# Mutating an antibody Fv against an Rrf2 family regulator

The target is a bacterial Rrf2 family transcriptional regulator: MLRISDAASIGMHAMIYMAAWPGRLLATAEVAEALHVSEAHLSKVLQRLHRVGLVEAVRGPKGGFRLTVAPEECTLLRVFESIEGPLVESTCLLGLPKCDASDCCFGGVLAQVNRIVHEHLASTRLSDVSRIFGRVTGEKR

The starting Fv, numbered sequentially along each chain: VH: EVQLVESGGGLVKPGGSLRLSCAASGYTFSSLPFHWVRQAPGKGLEWIGYINTYSLKAHYNEKFKTRFTISVDKAKNSAYLQMNSLRAEDTAVYYCTRLFYTPELHYYWGQGTLVTVSS VL: DIQMTQSPSSLSASVGDRVTITCRASEDIDDELAWYQQKPGKVPKLLIYDADTLKTGVPSRFSGTGSGTDYTLTISSLQPEDVATYFCQQLLSNTYTFGQGTKLEIK

All structures and changes in binding here are computed predictions, not measurements.

## Light-chain Leu92Tyr

Leu92Tyr makes the antibody a worse predicted binder, so the starting design remains the parent. In CDR-L3, Leu92 only grazes target Gln47 and Arg59. Tyrosine rests against Arg59, but the light-chain Asp30 salt bridge to target Lys44 and the Asn94 hydrogen bond to target His50 disappear. The larger ring may unsettle its neighbours.

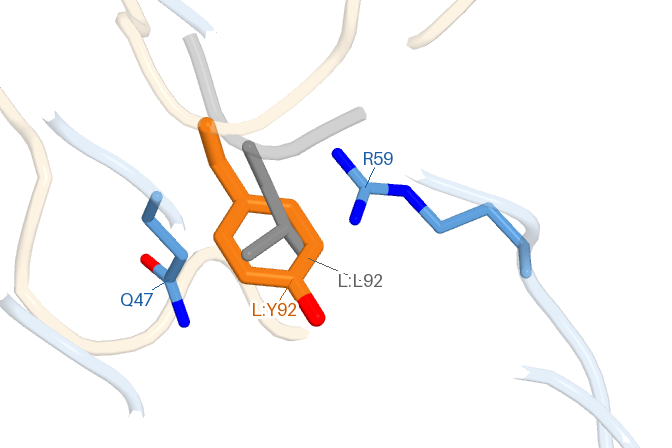
Light-chain Leu92Tyr near target Gln47 and Arg59, with the old side chain gray, the new one orange and target residues blue. Each close-up shows one of several predicted models, with close polar atoms joined by dashes; the description keeps to bonds found in a majority of the models.

## Heavy-chain Pro33Leu and light-chain Asp30Asn

For the Pro33Leu plus Asp30Asn variant, predicted affinity holds steady, and the parent stays. In CDR-H1, Leu33 keeps proline's contacts with target Arg51 and Gly53 but leaves Val52, which now forms a backbone hydrogen bond with heavy-chain Leu32. In CDR-L1, Asn30 loses the salt bridge to target Lys44. A gain and a loss could be cancelling.

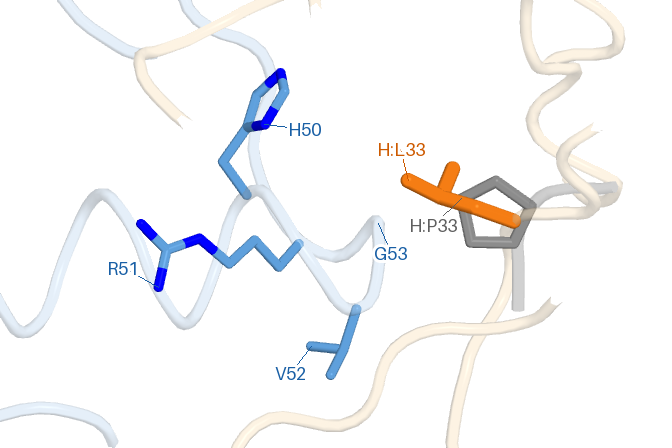
Heavy-chain Pro33Leu with target His50, Arg51, Val52 and Gly53.

## Light-chain Asp30Asn and Leu92Tyr

If Asp30Asn and Leu92Tyr are made together, the antibody is expected to bind worse, and the pair is dropped. Asn30 again lacks the salt bridge to target Lys44, while Tyr92 merely brushes target Gln47 and Arg59. Light-chain Asn94 also loses its hydrogen bond to the target Ala57 backbone.

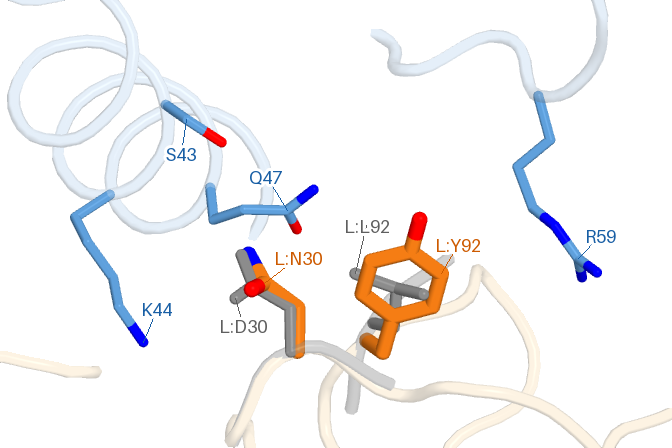
Light-chain Asp30Asn and Leu92Tyr with target Lys44, Gln47 and Arg59.

## Heavy-chain Ser31Thr

With Ser31Thr, modelled binding comes out about equal to the parent's, so serine stays. Either residue sits in CDR-H1 at the fringe of target Val52 and Arg78. Nearby contacts reshuffle, but there seems to be room for an extra methyl group.

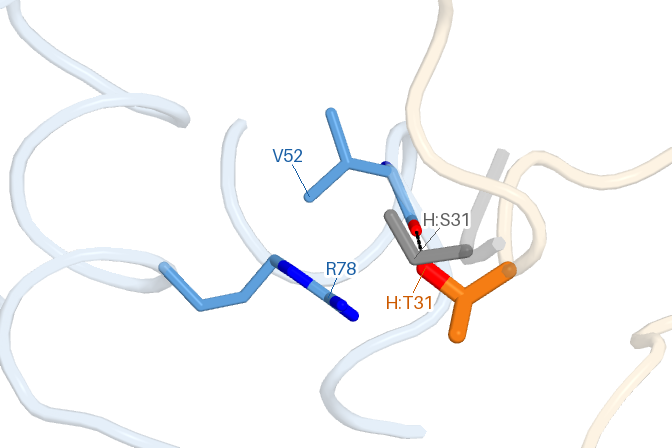
Heavy-chain Ser31Thr beside target Val52 and Arg78.

## Light-chain Asp30Asn

Set against the parent, Asp30Asn alone gives inferior predicted binding and is discarded. The backbone hydrogen bond to target Lys44 survives, but the neutral amide cannot form a salt bridge. Light-chain Asn94 also lets go of target His50, so charge need not be the cause.

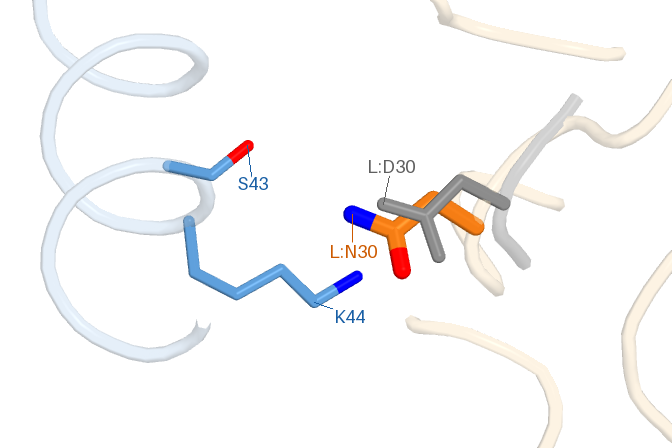
Light-chain Asp30Asn beside target Ser43 and Lys44.

## Heavy-chain Leu99Gly and light-chain Glu27Ile

Let's talk about Leu99Gly with Glu27Ile. The pair badly hurts predicted binding and is dropped. In the parent, Leu99 of CDR-H3 lightly touches target Arg51, and Glu27 of CDR-L1 forms a salt bridge with target Arg59. Glycine could loosen its loop, and isoleucine removes the charge, but the mutant has no reliable modelled placement, and the effects cannot be separated.

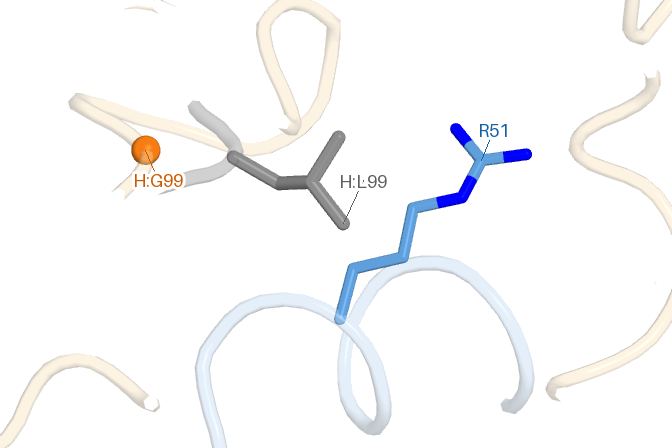
Heavy-chain Leu99Gly with target Arg51.

## Heavy-chain Ser55Tyr

Ser55Tyr makes the antibody a far worse predicted binder and is rejected. Ser55, in CDR-H2, just reaches target Thr68. The tyrosine variant cannot be placed confidently on the target, so crowding by the ring is only a guess.

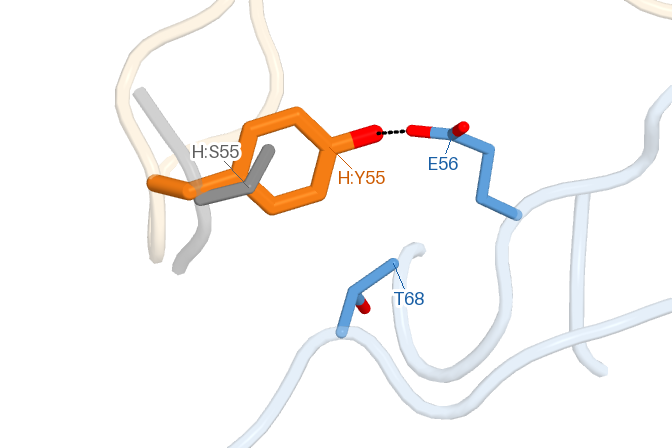
Heavy-chain Ser55Tyr with target Glu56 and Thr68.

## Heavy-chain Asn52Arg and Tyr101Ile

For the Asn52Arg plus Tyr101Ile variant, predicted affinity declines sharply, and neither mutation is kept. In the parent, Asn52 of CDR-H2 hydrogen-bonds to the target Gly53 backbone, while Tyr101 of CDR-H3 lies against target Arg48 and hydrogen-bonds to Arg51. Arginine adds length and charge, and isoleucine lacks the ring and hydroxyl. Either could be responsible, and no dependable bound structure emerges.

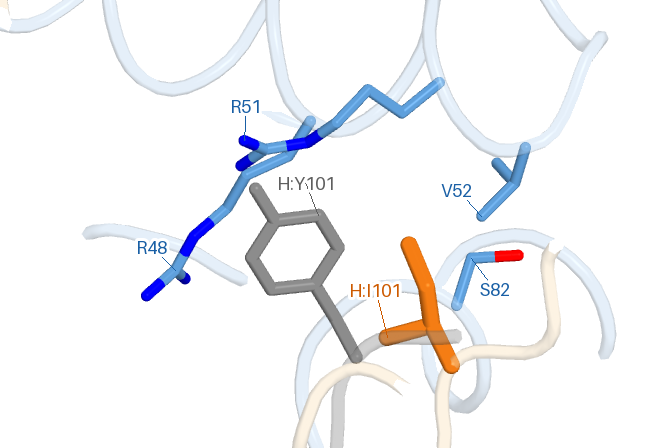
Heavy-chain Tyr101Ile with target Arg48, Arg51, Val52 and Ser82.

## Heavy-chain Ser31Lys and light-chain Glu32Trp

If Ser31Lys and Glu32Trp are made, the antibody is expected to bind much worse, so the parent stands. Glu32, in CDR-L1, forms salt bridges with target Lys44 and Arg51. Tryptophan covers those residues and Gln47 without balancing the charge. Lys31 makes only glancing contact, but brings positive charge near target Arg78. Both mutations plausibly suit this basic surface poorly.

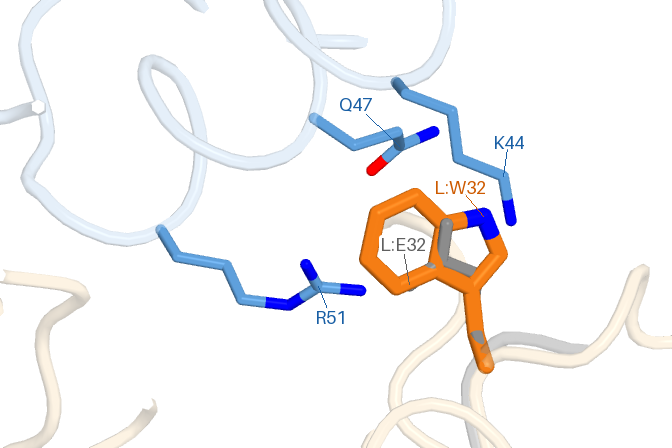
Light-chain Glu32Trp with target Lys44, Gln47 and Arg51.

## Light-chain Asp30Leu

With Asp30Leu, predicted binding roughly matches the parent's, and aspartate is retained. Like asparagine, leucine keeps the backbone hydrogen bond to target Lys44 and loses the salt bridge, so that bridge looks dispensable. Heavy-chain Leu99 gains contact with target Arg51, but the contacts don't clearly explain why leucine fares better than asparagine.

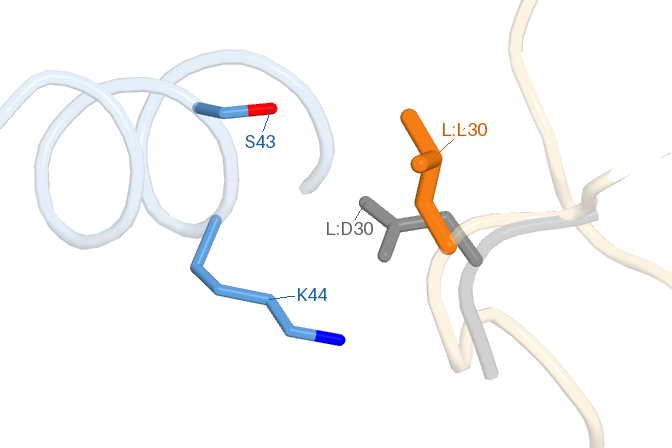
Light-chain Asp30Leu beside target Ser43 and Lys44.

## Heavy-chain Ser55Asn and Leu105Met

Compared with the parent, Ser55Asn plus Leu105Met shows superior predicted binding and becomes the new parent. Where serine only skimmed target Thr68, Asn55 sits against it and hydrogen-bonds to target Glu56. A modest polar extension may fit where tyrosine does not. Position 105, in CDR-H3, has no lasting target contact before or after, but could influence loop shape, so the credit belongs to the pair.

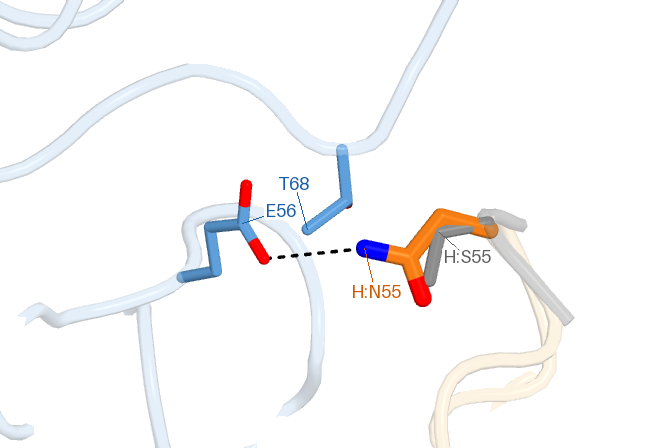
Heavy-chain Ser55Asn with target Glu56 and Thr68.

## Heavy-chain Phe29Arg and Pro33Ser

Next comes Phe29Arg with Pro33Ser, which hurts predicted binding and is not carried forward. In CDR-H1, Phe29 lies against target Glu81 and Ser82. Arginine instead makes a salt bridge to Glu81 and a backbone hydrogen bond to target Arg78. Ser33 gives up most of proline's contact with target Arg51, Val52 and Gly53. The lost packing may outweigh the new polar bonds.

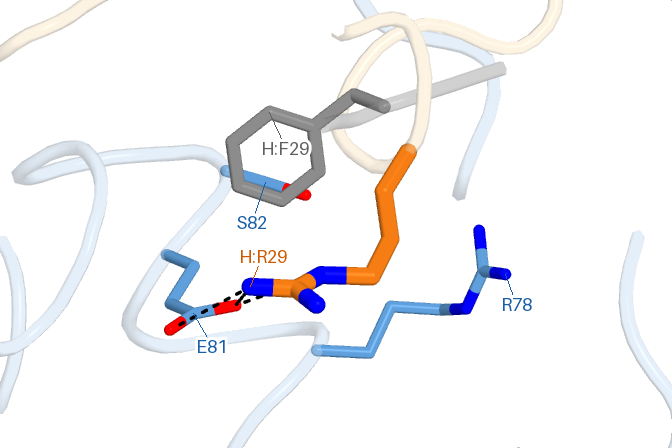
Heavy-chain Phe29Arg with target Arg78, Glu81 and Ser82.

## Heavy-chain Pro33Leu

Pro33Leu alone makes the antibody a better predicted binder, and this design becomes the parent. Leucine stays against target Arg51 and Gly53, while heavy-chain Leu32 gains a backbone hydrogen bond with target Val52. That bond also appears with Ser33, suggesting that removing proline frees the backbone, while leucine preserves packing that serine cannot. The earlier neutral result included light-chain Asp30Asn, which may have masked the benefit, though the parent also differed.

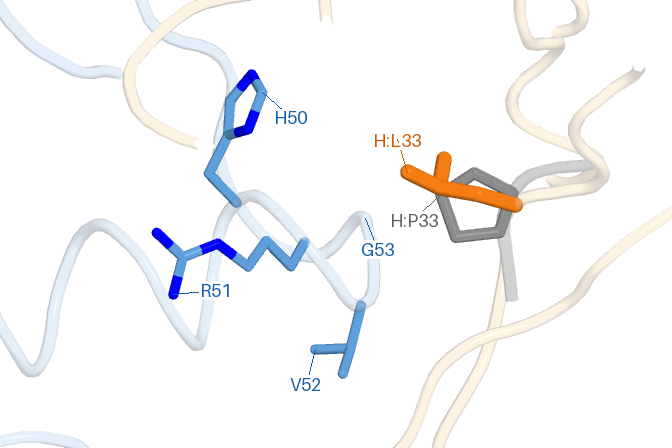
Heavy-chain Pro33Leu with target His50, Arg51, Val52 and Gly53.

## Heavy-chain Ala58Thr

For the Ala58Thr variant, computed affinity holds steady, and the parent is kept. Neither side chain at this CDR-H2 position touches the target consistently, which probably explains the indifference.

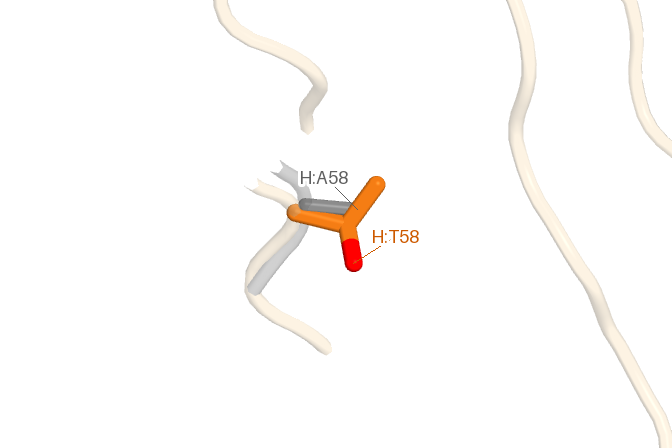
Heavy-chain Ala58Thr, with no target residue close enough to show.

## Heavy-chain Ser31Phe

If Ser31Phe is made, the antibody is expected to bind far worse, so serine stays. The ring finds no stable contact where serine grazed target Val52 and Arg78. Backbone hydrogen bonds vanish between heavy-chain Leu32 and target Val52, heavy-chain Tyr101 and target Gly85, and light-chain Leu91 and target Arg51. Since threonine is tolerated, bulk may be shifting the loops.

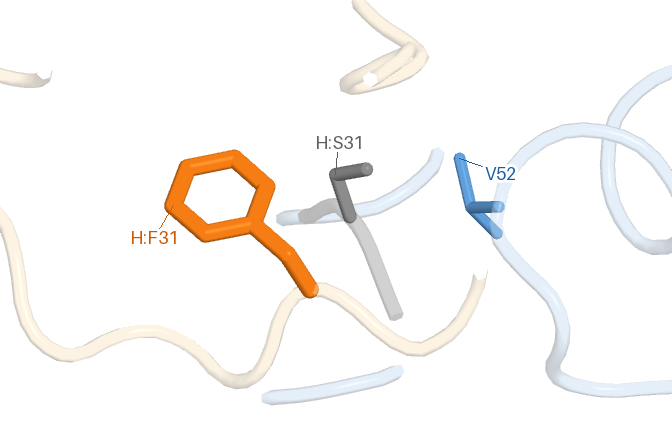
Heavy-chain Ser31Phe near target Val52.

## Heavy-chain Tyr101Gly

With Tyr101Gly, modelled binding comes out weaker than the parent's, and the mutation is dropped. Tyr101 nestles against target Arg48, Val52 and Ile83, hydrogen-bonds to Arg51 and pairs backbones with Gly85. Glycine retains only faint contact. Heavy-chain Thr102 picks up target Ser82 and Ile83, apparently too little to replace the ring.

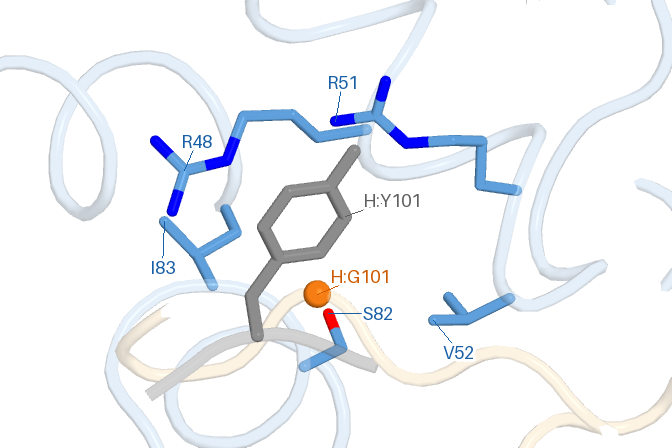
Heavy-chain Tyr101Gly with target Arg48, Arg51, Val52 and Ile83.

## Heavy-chain Phe29Lys and Ser31Thr

Set against the parent, Phe29Lys plus Ser31Thr gives inferior predicted binding and is rejected. Lys29 trades the ring's packing on target Glu81, Gly85 and Pro86 for a backbone hydrogen bond to target Arg78. Thr31 leans on target Val52. Ser31Thr alone was neutral in an earlier parent, so losing phenylalanine is the likelier cause.

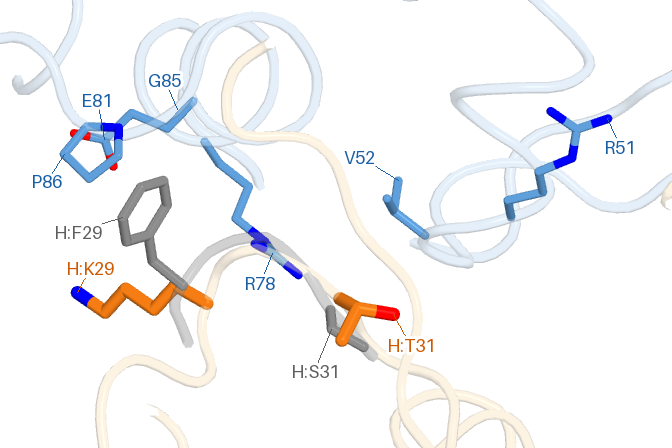
Heavy-chain Phe29Lys and Ser31Thr with target Val52, Arg78, Glu81, Gly85 and Pro86.

## The resulting design

The best design carries heavy-chain Pro33Leu, Ser55Asn and Leu105Met, and is predicted to bind far better than the start, with a confidently modelled interface.

Its sequence: VH: EVQLVESGGGLVKPGGSLRLSCAASGYTFSSLLFHWVRQAPGKGLEWIGYINTYNLKAHYNEKFKTRFTISVDKAKNSAYLQMNSLRAEDTAVYYCTRLFYTPEMHYYWGQGTLVTVSS VL: DIQMTQSPSSLSASVGDRVTITCRASEDIDDELAWYQQKPGKVPKLLIYDADTLKTGVPSRFSGTGSGTDYTLTISSLQPEDVATYFCQQLLSNTYTFGQGTKLEIK

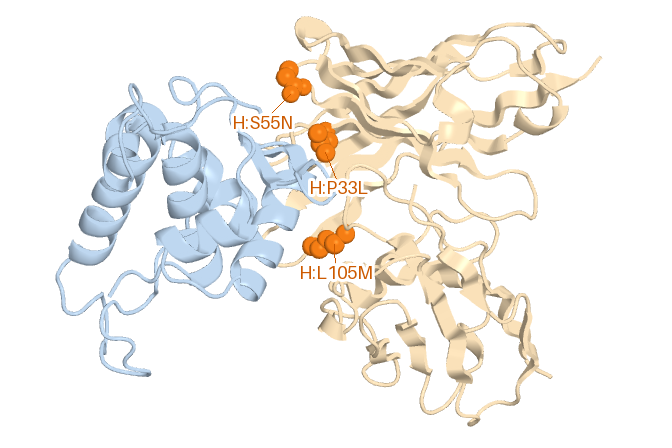
The final complex, with the target pale blue, the antibody pale orange and the mutated side chains as orange spheres.

## What this target wants

The predictions favor covering the target's Arg48 to Gly53 stretch with substantial side chains and backbone hydrogen bonds. On the heavy chain, that means leucine at 33, the Leu32 backbone paired with target Val52, and tyrosine at 101. Asn52 holds the target Gly53 backbone, and Phe29 covers target Glu81, Gly85 and Pro86, though neither was mutated alone. Asn55 with Met105 is favored as a pair, although Asn55's contacts do not stand out in the final model.

On the light chain, the predictions favor keeping Glu32 opposite target Lys44 and Arg51, and Glu27 opposite target Arg59, again on evidence from paired mutations. Asn94 and Tyr96 supply hydrogen bonds to target His50. Position 30 accepts aspartate or leucine, but asparagine fares worse.

They disfavor bulky aromatics at heavy-chain 31 and 55 or light-chain 92, and glycine at heavy-chain 101. Designs with a basic residue at heavy-chain 29 also fall behind. A position with little target contact does not necessarily have room for a larger side chain.